Designing a minibinder against a bacterial methyltransferase

The target is a methyltransferase from Gammaproteobacteria, or possibly one domain of it. The site is built mostly from loops, along with a short stretch of helix and the end of a strand. The binder is a 90-residue minibinder that faces it with its second and third helices and the loop that follows.

Target sequence: MADIQNGMRVLEPSAGKGALALAAQQSALDVKVDMFELMPENNAHLHSMNIKNAKIGDPIDFLSVEPMASFDRIVMNPPFGRQADIKHVSHALKFLKPGGLLVSVMASSVTFRSNKLTTDFRQLIVDRGGHIEELPEGAFKSSGTMVNTVIVVIPG

Starting binder sequence: MSKELKEKLKKDLEEGLELVKKGEDEGFVILDNVLVILHKNAEDEAALEPVFVAANKLTILEGKEDFQSEESLEIREEFRKAVFRFLRAN

Predicted starting complex, target first:
């Protein structure tokens, strides 16, 4: 989905237990992954995994991290509560190199809610030439989740 | 919309509203998912307008730290009523 290629630098801003970071590294050779994770327990877990070619940031709020446009790809499964997914994706875009690609799981409501935060975000997607891919309804029921999501793809 | 889906949505709505009242972020996730399911399954999109108006007011709660105020109760009740009215009529 994120079109990760050999030697790319990848950011996962809300890494949790590192599933996306591991998948990114397995998708191509010599992939470097930077991760942030706010929860100290999860952050410590990431360190204990000894992931090669990985950098793990301090356990601070990603939204407070000063951006640097250093990454070829950004892959995300951000928190959803209180529209945090929109806030995290919007901030993460500042870390993306021109010509890069951001791919994020987001709440399906981003496609239709009419509050200002959401409408501005949809305009941001359009302005960047991005798109939204809908997932089959059953995709998260098989994983045990009841949350309906979409995939948002935004170029740098 | 099937009776089974309506009953699930009513149950999710009540759970989500109770969690929001307690200030728990999971409540907002549940209510947002109720909106998504309604949006996907509505035969008459125009009938959803009151639900969307009430949902836009939920954004006021998404920025708050006090979920016990009169305003918070009013917003939660407006959303509850809008969803129930839609389910009853559709």
């Amino acid at each position: 989905m994120a079109d990760i290629q050999n030697g790319m630098r990848v950011l996962e801003p809300s890494a949790g237990k590192g599933a996306l970071a591991l998948a990114a590294q397995q998708s191509a050779l010599d992939v470097k992954v930077d991760m942030f994770e706010l929860m100290p327990e999860n952050n410590a877990h990431l360190h204990s995994m000894n992931i090669k070619n990985a950098k793990i940031g301090d356990p601070i709020d990603f939204l407070s991290v000063e951006p640097m446009a250093s990454f070829d790809r950004i892959v995300m499964n951000p928190p959803f509560g209180r529209q945090a997914d929109i806030k995290h994706v919007s901030h993460a875009l500042k870390f993306l190199k021109p010509g890069g690609l951001l791919v994020s799981v987001m709440a399906s409501s981003v496609t239709f809610r009419s509050n200002k935060l959401t409408t501005d975000f949809r305009q941001l997607i359009v302005d960047r030439g991005g798109h939204i891919e809908e997932l089959p309804e059953g995709a998260f029921k098989s994983s045990g989740t009841m949350v309906n999501t979409v995939i948002v793809v935004i170029p740098g | 919309m099937s009776k089974e889906l309506k009953e699930k949505l009513k149950k999710d709505l009540e759970e989500g509203l109770e969690l929001v009242k307690k200030g728990e972020d999971e409540g907002f996730v549940i209510l947002d998912n109720v909106l998504v399911i309604l949006h996907k399954n509505a035969e008459d999109e125009a009938a959803l307008e009151p639900v969307f108006v009430a949902a836009n007011k939920l954004t006021i709660l998404e920025g708050k730290e006090d979920f016990q105020s009169e305003e918070s109760l009013e917003i939660r009740e407006e959303f509850r009523k809008a969803v129930f009215r839609f389910l009853r009529a559709n």

All structures and effects on binding described here come from computer prediction, and none from a laboratory test.

At the start, binder D25, F28, E62, K64 and F67 gather around target R82, while binder D32 and E62 form salt bridges with target R113. Binder L35, V36, H39 and F52 lie against target F112. Each variant is made from the running best, initially this design, and compared with it. Mutated positions always belong to the binder.

The first variant, F52->Q, replaces a helix 3 ring that rests on target F112. With this mutation, the predicted affinity rises, and the variant becomes the running best. Q52 hydrogen bonds to the backbone of target S114, and binder K40 and N56 gain hydrogen bonds to target N148 and the N115 backbone. The benefit may come from this wider set of polar contacts more than from the glutamine's own bond.

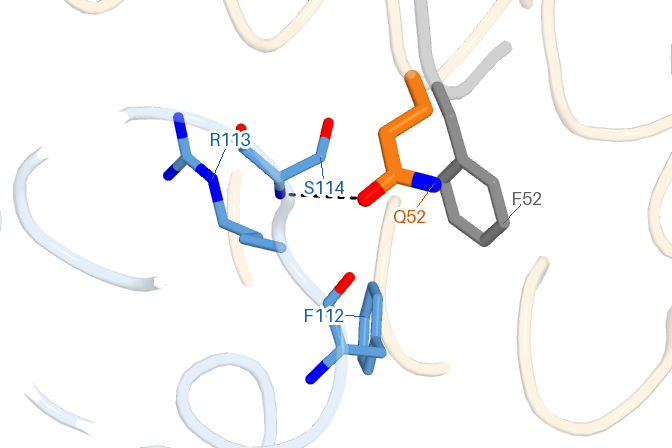
F52->Q near target F112, R113 and S114, with the old side chain gray, the new one orange and target residues blue. The close-ups each come from a single predicted structure, whose polar contacts are dashed; only those that persist from model to model count as bonds in the text.

H39, on helix 2, also leans on target F112. Introducing H39->M is predicted to lower binding sharply, so histidine stays. Methionine still reaches F112, but binder L35 and A55 lose target R113, and Q52 loses its bond to S114. A flat ring may brace this part of the interface better than a flexible chain.

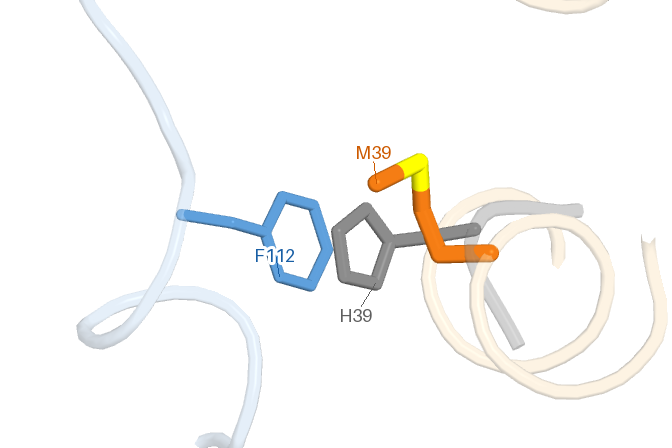
H39->M beside target F112.

The next variant combines D25->E, E43->D, N56->D and D66->N. D25 on helix 2 pairs with target R82, N56 on helix 3 hydrogen bonds to target S114 and N115, and the two loop residues have no lasting contact. Grafting these onto the running best improves its modelled grip, and all four are carried forward. E25 keeps the salt bridge, while D56 bonds to N115 and forms a salt bridge with target R113. Binder T59 and the L61 backbone gain hydrogen bonds to R113 and R82, respectively. An added acid plausibly suits this arginine-rich surface, but no single mutation can be credited.

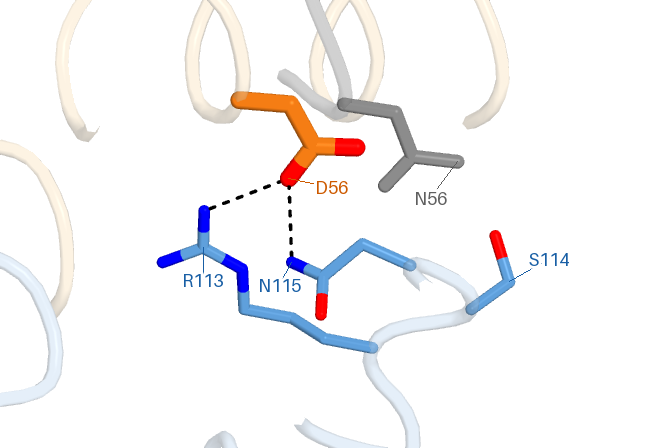
N56->D with target R113, S114 and N115.

G63->E adds a side chain at a helix 3 position that makes no regular contact. The binder is expected to bind less tightly, and glycine is retained. E63 forms a salt bridge with target K87, but binder K40, D56 and L61 lose their links to target E137, N115 and R82. Making room for the glutamate seems to cost more than the new charge pair returns.

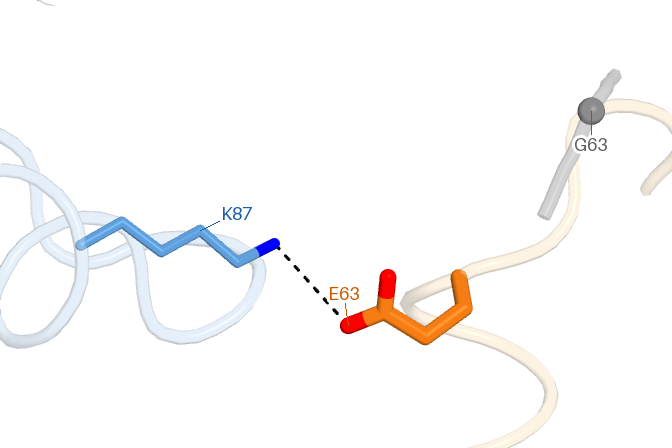
G63->E near target K87, with the old binder laid onto the new pose.

K40, on helix 2, has a salt bridge with target E137 and a hydrogen bond to target N148. Swapping in K40->R leaves an about equally good binder in the prediction, so the running best stands. Arginine keeps both interactions and lies against N148, suggesting that either long, positive side chain can do this job.

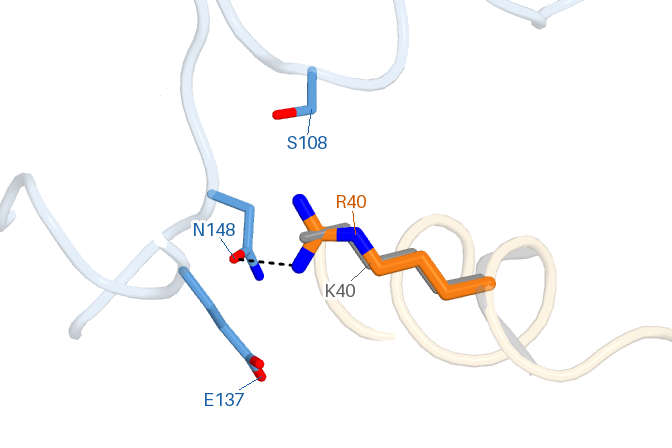
K40->R among target S108, E137 and N148.

I60->E alters a helix 3 residue that does not engage the target. Carrying it, the binder is essentially unchanged in predicted binding, and the mutation is dropped. E60 finds no partner either. Elsewhere, a hydrogen bond from binder A55 to target R113 appears as one from D56 to target N115 disappears, perhaps an even trade.

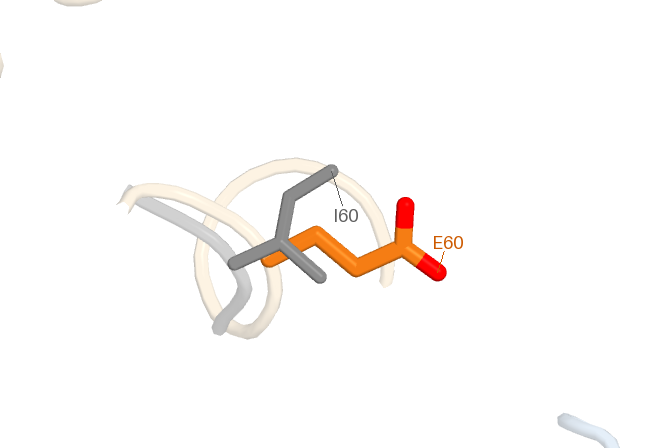
I60->E, with no target residue close enough to be drawn.

L35, on helix 2, touches both target F112 and R113. With L35->N, the computed affinity falls, and leucine is kept. Asparagine reaches only F112, and the hydrogen bonds from binder Q52 to target S114 and from L61 to target R82 are lost. A polar amide is probably a poor substitute for a hydrocarbon next to an aromatic ring.

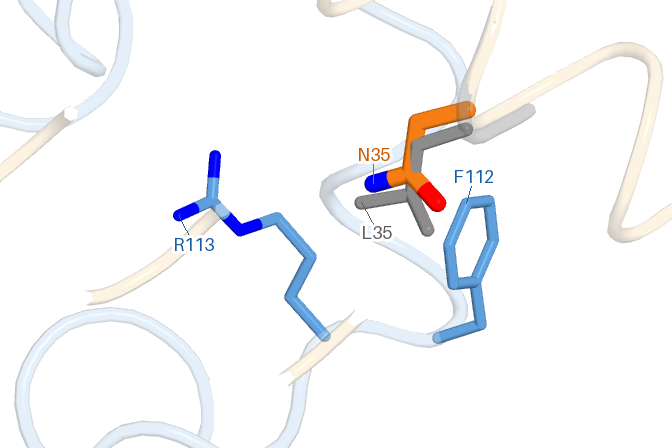
L35->N beside target F112 and R113.

K57 is another helix 3 residue without a steady partner on the target. Introducing K57->Y is predicted to raise binding, and this variant becomes the running best. Tyrosine makes no steady contact itself. Binder E25, L58 and T59 settle against target R82, R113 and N115, respectively, while L35 and D56 lose their links to R113 and Q52 its bond to the S114 backbone. The effect appears indirect, and the contacts do not clearly explain it.

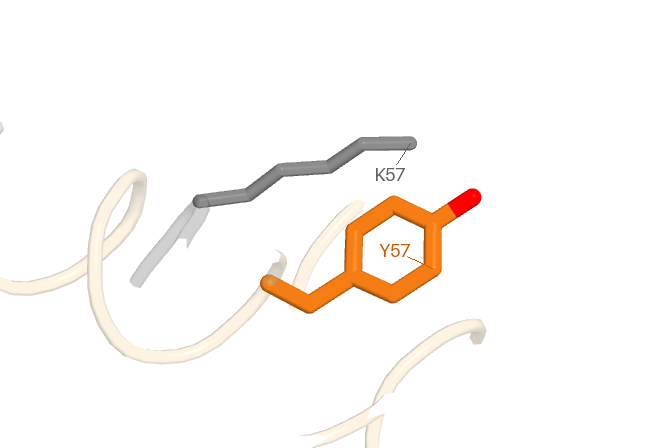
K57->Y, with the old binder laid onto the new pose and no target residue close enough to be drawn.

E62, on helix 3, rests against target R82 and pairs with target R113. Grafting E62->D onto the running best leaves its predicted grip much the same, so glutamate remains. Aspartate preserves both contacts and adds a backbone hydrogen bond to R82. The negative charge likely matters more here than side-chain length.

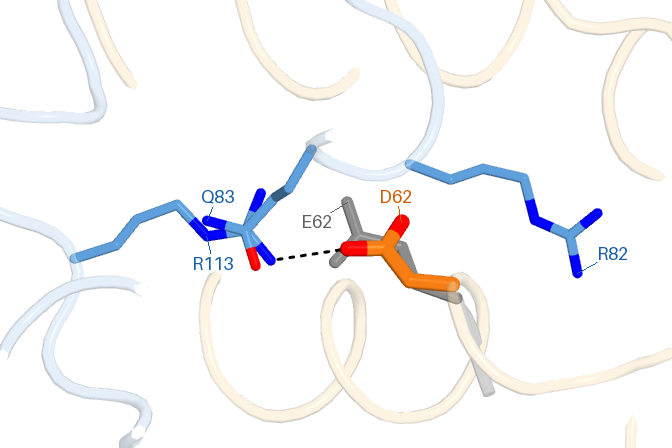
E62->D with target R82, Q83 and R113.

F67->E replaces a loop ring that lies against target R82. The binder is expected to bind about as tightly, and the change is not adopted. E67 forms a salt bridge with the same arginine. An arginine can partner either a ring or an acid, and here the two seem worth about the same.

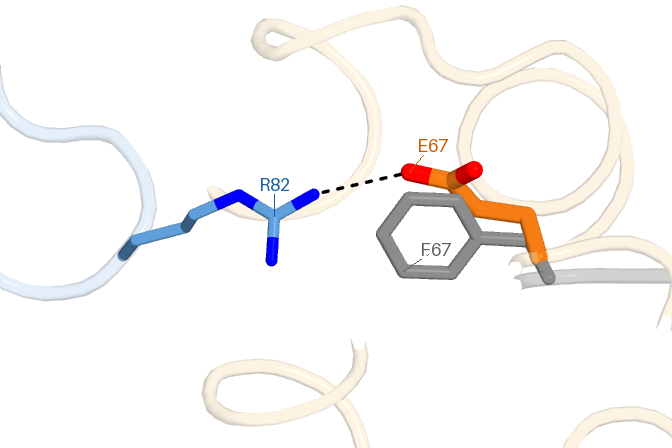
F67->E next to target R82.

D32, on helix 2, hydrogen bonds to target S109 and forms a salt bridge with target R113. Swapping in D32->E gives a weaker binder in the prediction, so aspartate stays. Glutamate keeps both bonds and presses against S109, but binder N33 loses target V147 and K40 loses its bond to target N148. The extra carbon probably nudges helix 2 away from that loop.

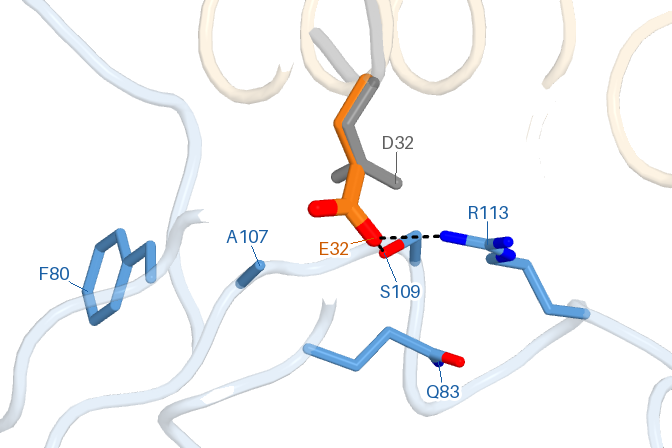
D32->E among target F80, Q83, A107, S109 and R113.

Another variant combines E26->L, K40->Y, E62->R and E65->W. In the running best, E26 hydrogen bonds to target T145, K40 bonds to target N148, E62 contacts both target arginines, and E65 in the loop has no regular partner. Carrying these mutations, the binder is severely impaired in predicted binding, and none is kept. The prediction cannot place it reliably on the target, so new contacts cannot be read. Putting a positive charge beside R82 and R113 is a plausible cause, but the four effects cannot be separated.

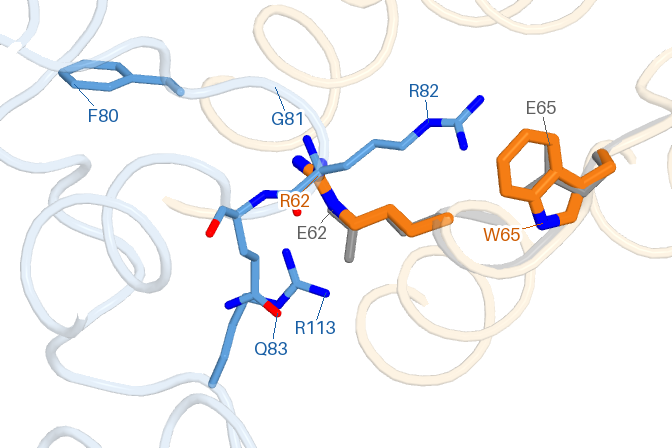
E62->R and E65->W near target F80, G81, R82, Q83 and R113, with the variant laid onto the earlier design's pose.

E26->M changes only the helix 2 residue that touches and bonds to target T145. With it, the predicted affinity stays about where it was, and the running best is unchanged. Methionine gives up T145 and lies against target S143 instead, so the hydrogen bond appears dispensable.

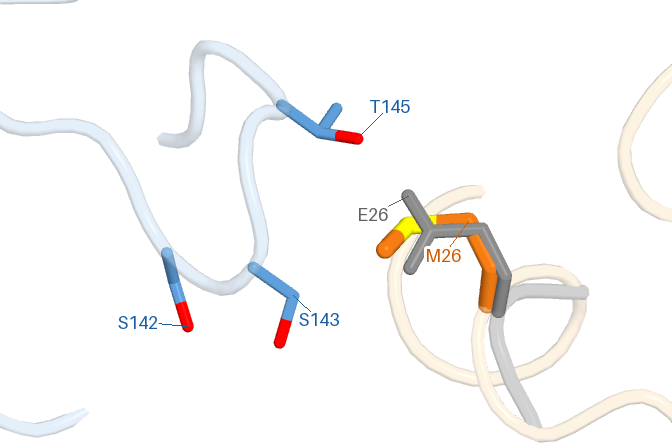
E26->M near target S142, S143 and T145.

Q52 at this stage hydrogen bonds to target S114. Introducing Q52->T is predicted to leave binding largely intact, and glutamine is retained. The shorter threonine has no lasting contact with the target, which suggests that this bond contributes little in the current design.

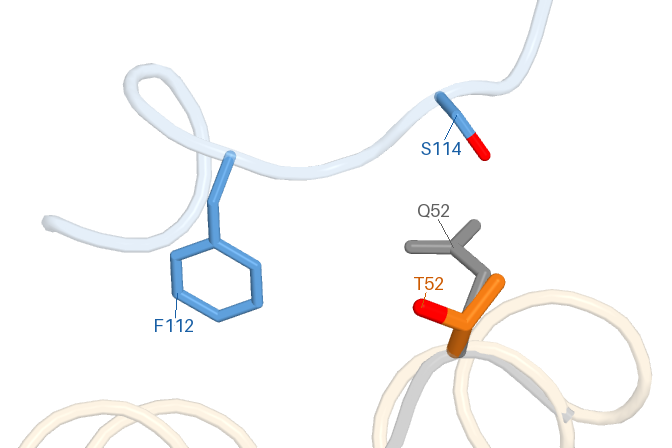
Q52->T near target F112 and S114.

D32->Y puts a large ring in place of the acid that links target S109 and R113. Grafting it onto the running best greatly loosens the modelled grip, and it is discarded. Tyrosine only grazes target F80, G81 and S109, and the salt bridge is gone. Binder L35 and L58 also lose target F112 and R113, respectively. Together with the glutamate result, this points to a tight space suited to a short acid.

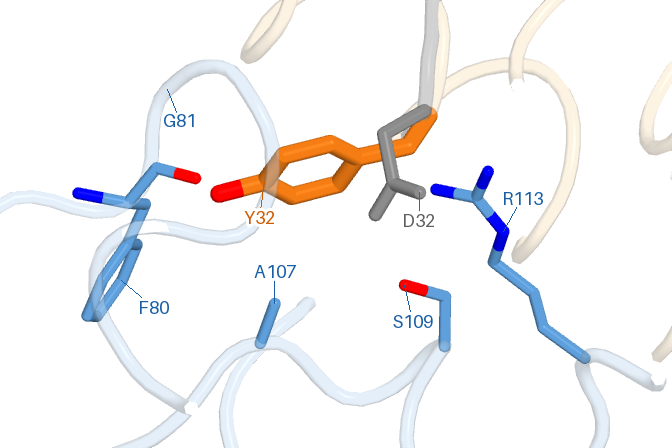
D32->Y among target F80, G81, A107, S109 and R113.

E25->D, E26->Q, H39->Y and Q52->L come together, changing residues that contact target R82, T145, F112 and S114, respectively. The binder is expected to bind about as tightly, and the set is not carried forward. D25 only brushes target G81 and R82, Q26 has no steady partner, and L52 just reaches F112. Y39 stays against F112, though binder L35 loses it. This fits a preference for a ring at position 39, although the mutations could be offsetting one another.

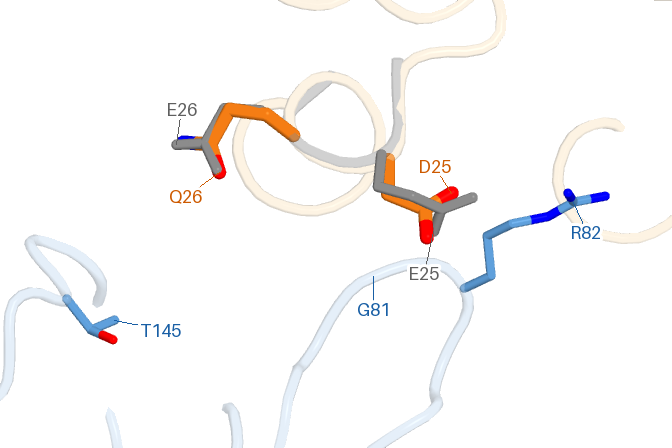
E26->Q and E25->D near target G81, R82 and T145.

T59, on helix 3, hydrogen bonds to target R113 and sits against target N115. Swapping in T59->W gives a far weaker binder in the prediction, so threonine stays. Tryptophan lies against R113 but loses both the hydrogen bond and the N115 contact. It is probably too bulky for a spot that a small hydroxyl-bearing residue fits well.

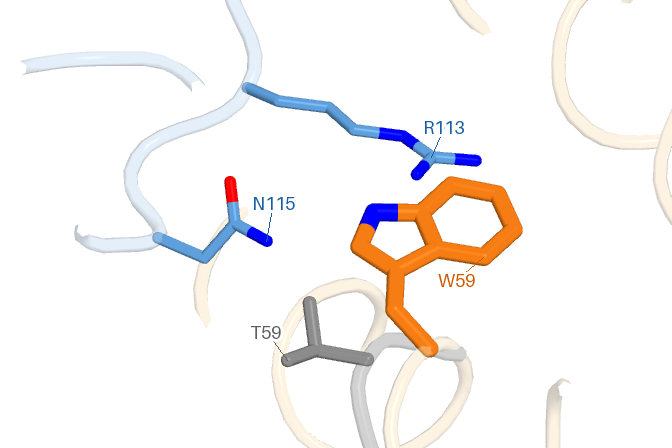
T59->W beside target R113 and N115.

Q52->F restores the starting residue in place of the glutamine bonded to target S114. Carrying it, the binder is about unchanged in predicted binding, and glutamine remains. The ring now only skims target F112. The early advantage of glutamine evidently depends on context, perhaps because later mutations have changed how helix 3 sits.

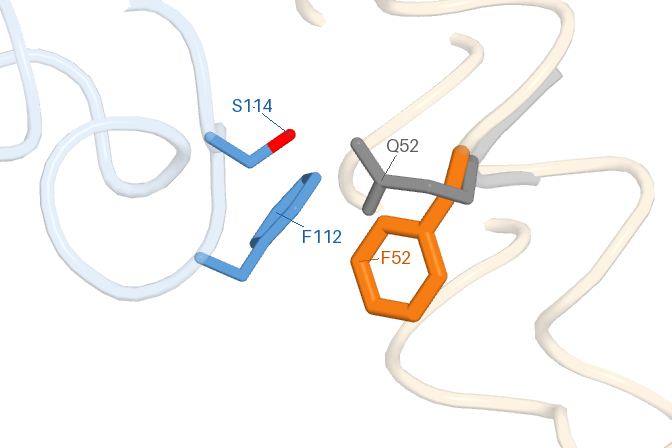
Q52->F near target F112 and S114.

The overall best is the design reached with K57->Y, which also carries D25->E, E43->D, F52->Q, N56->D and D66->N. It is predicted to bind far better than the starting design, and its interface is modelled with confidence.

Final binder sequence: MSKELKEKLKKDLEEGLELVKKGEEEGFVILDNVLVILHKNADDEAALEPVQVAADYLTILEGKENFQSEESLEIREEFRKAVFRFLRAN

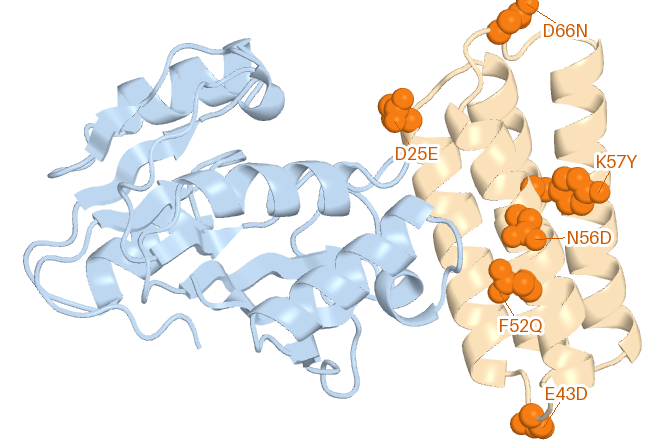
The whole final complex, with the target pale blue, the binder pale orange and side chains that differ from the start as orange spheres.

The predictions favor a binder that meets target R82 and R113 with acids and covers target F112 with nonpolar or ring-shaped side chains. The most sensitive binder positions tested are 32, best as a short aspartate linking S109 and R113; 59, a small threonine bonded to R113; 35, a hydrophobic leucine; and 39, a histidine or possibly another ring. Position 62 accepts either acid, 67 a ring or an acid, and 40 lysine or arginine near target N148. Binder F28, V29, N33 and V36 also line the interface but were never varied. Positions 26, 52 and 60 appear tolerant, and tyrosine at 57 is favored despite having no steady target contact.

The predictions argue against larger side chains at 32 and 59, methionine at 39, asparagine at 35, glutamate at 63 and, less certainly, a positive charge at 62. A new salt bridge is not enough to improve predicted binding when it disturbs the contacts around it.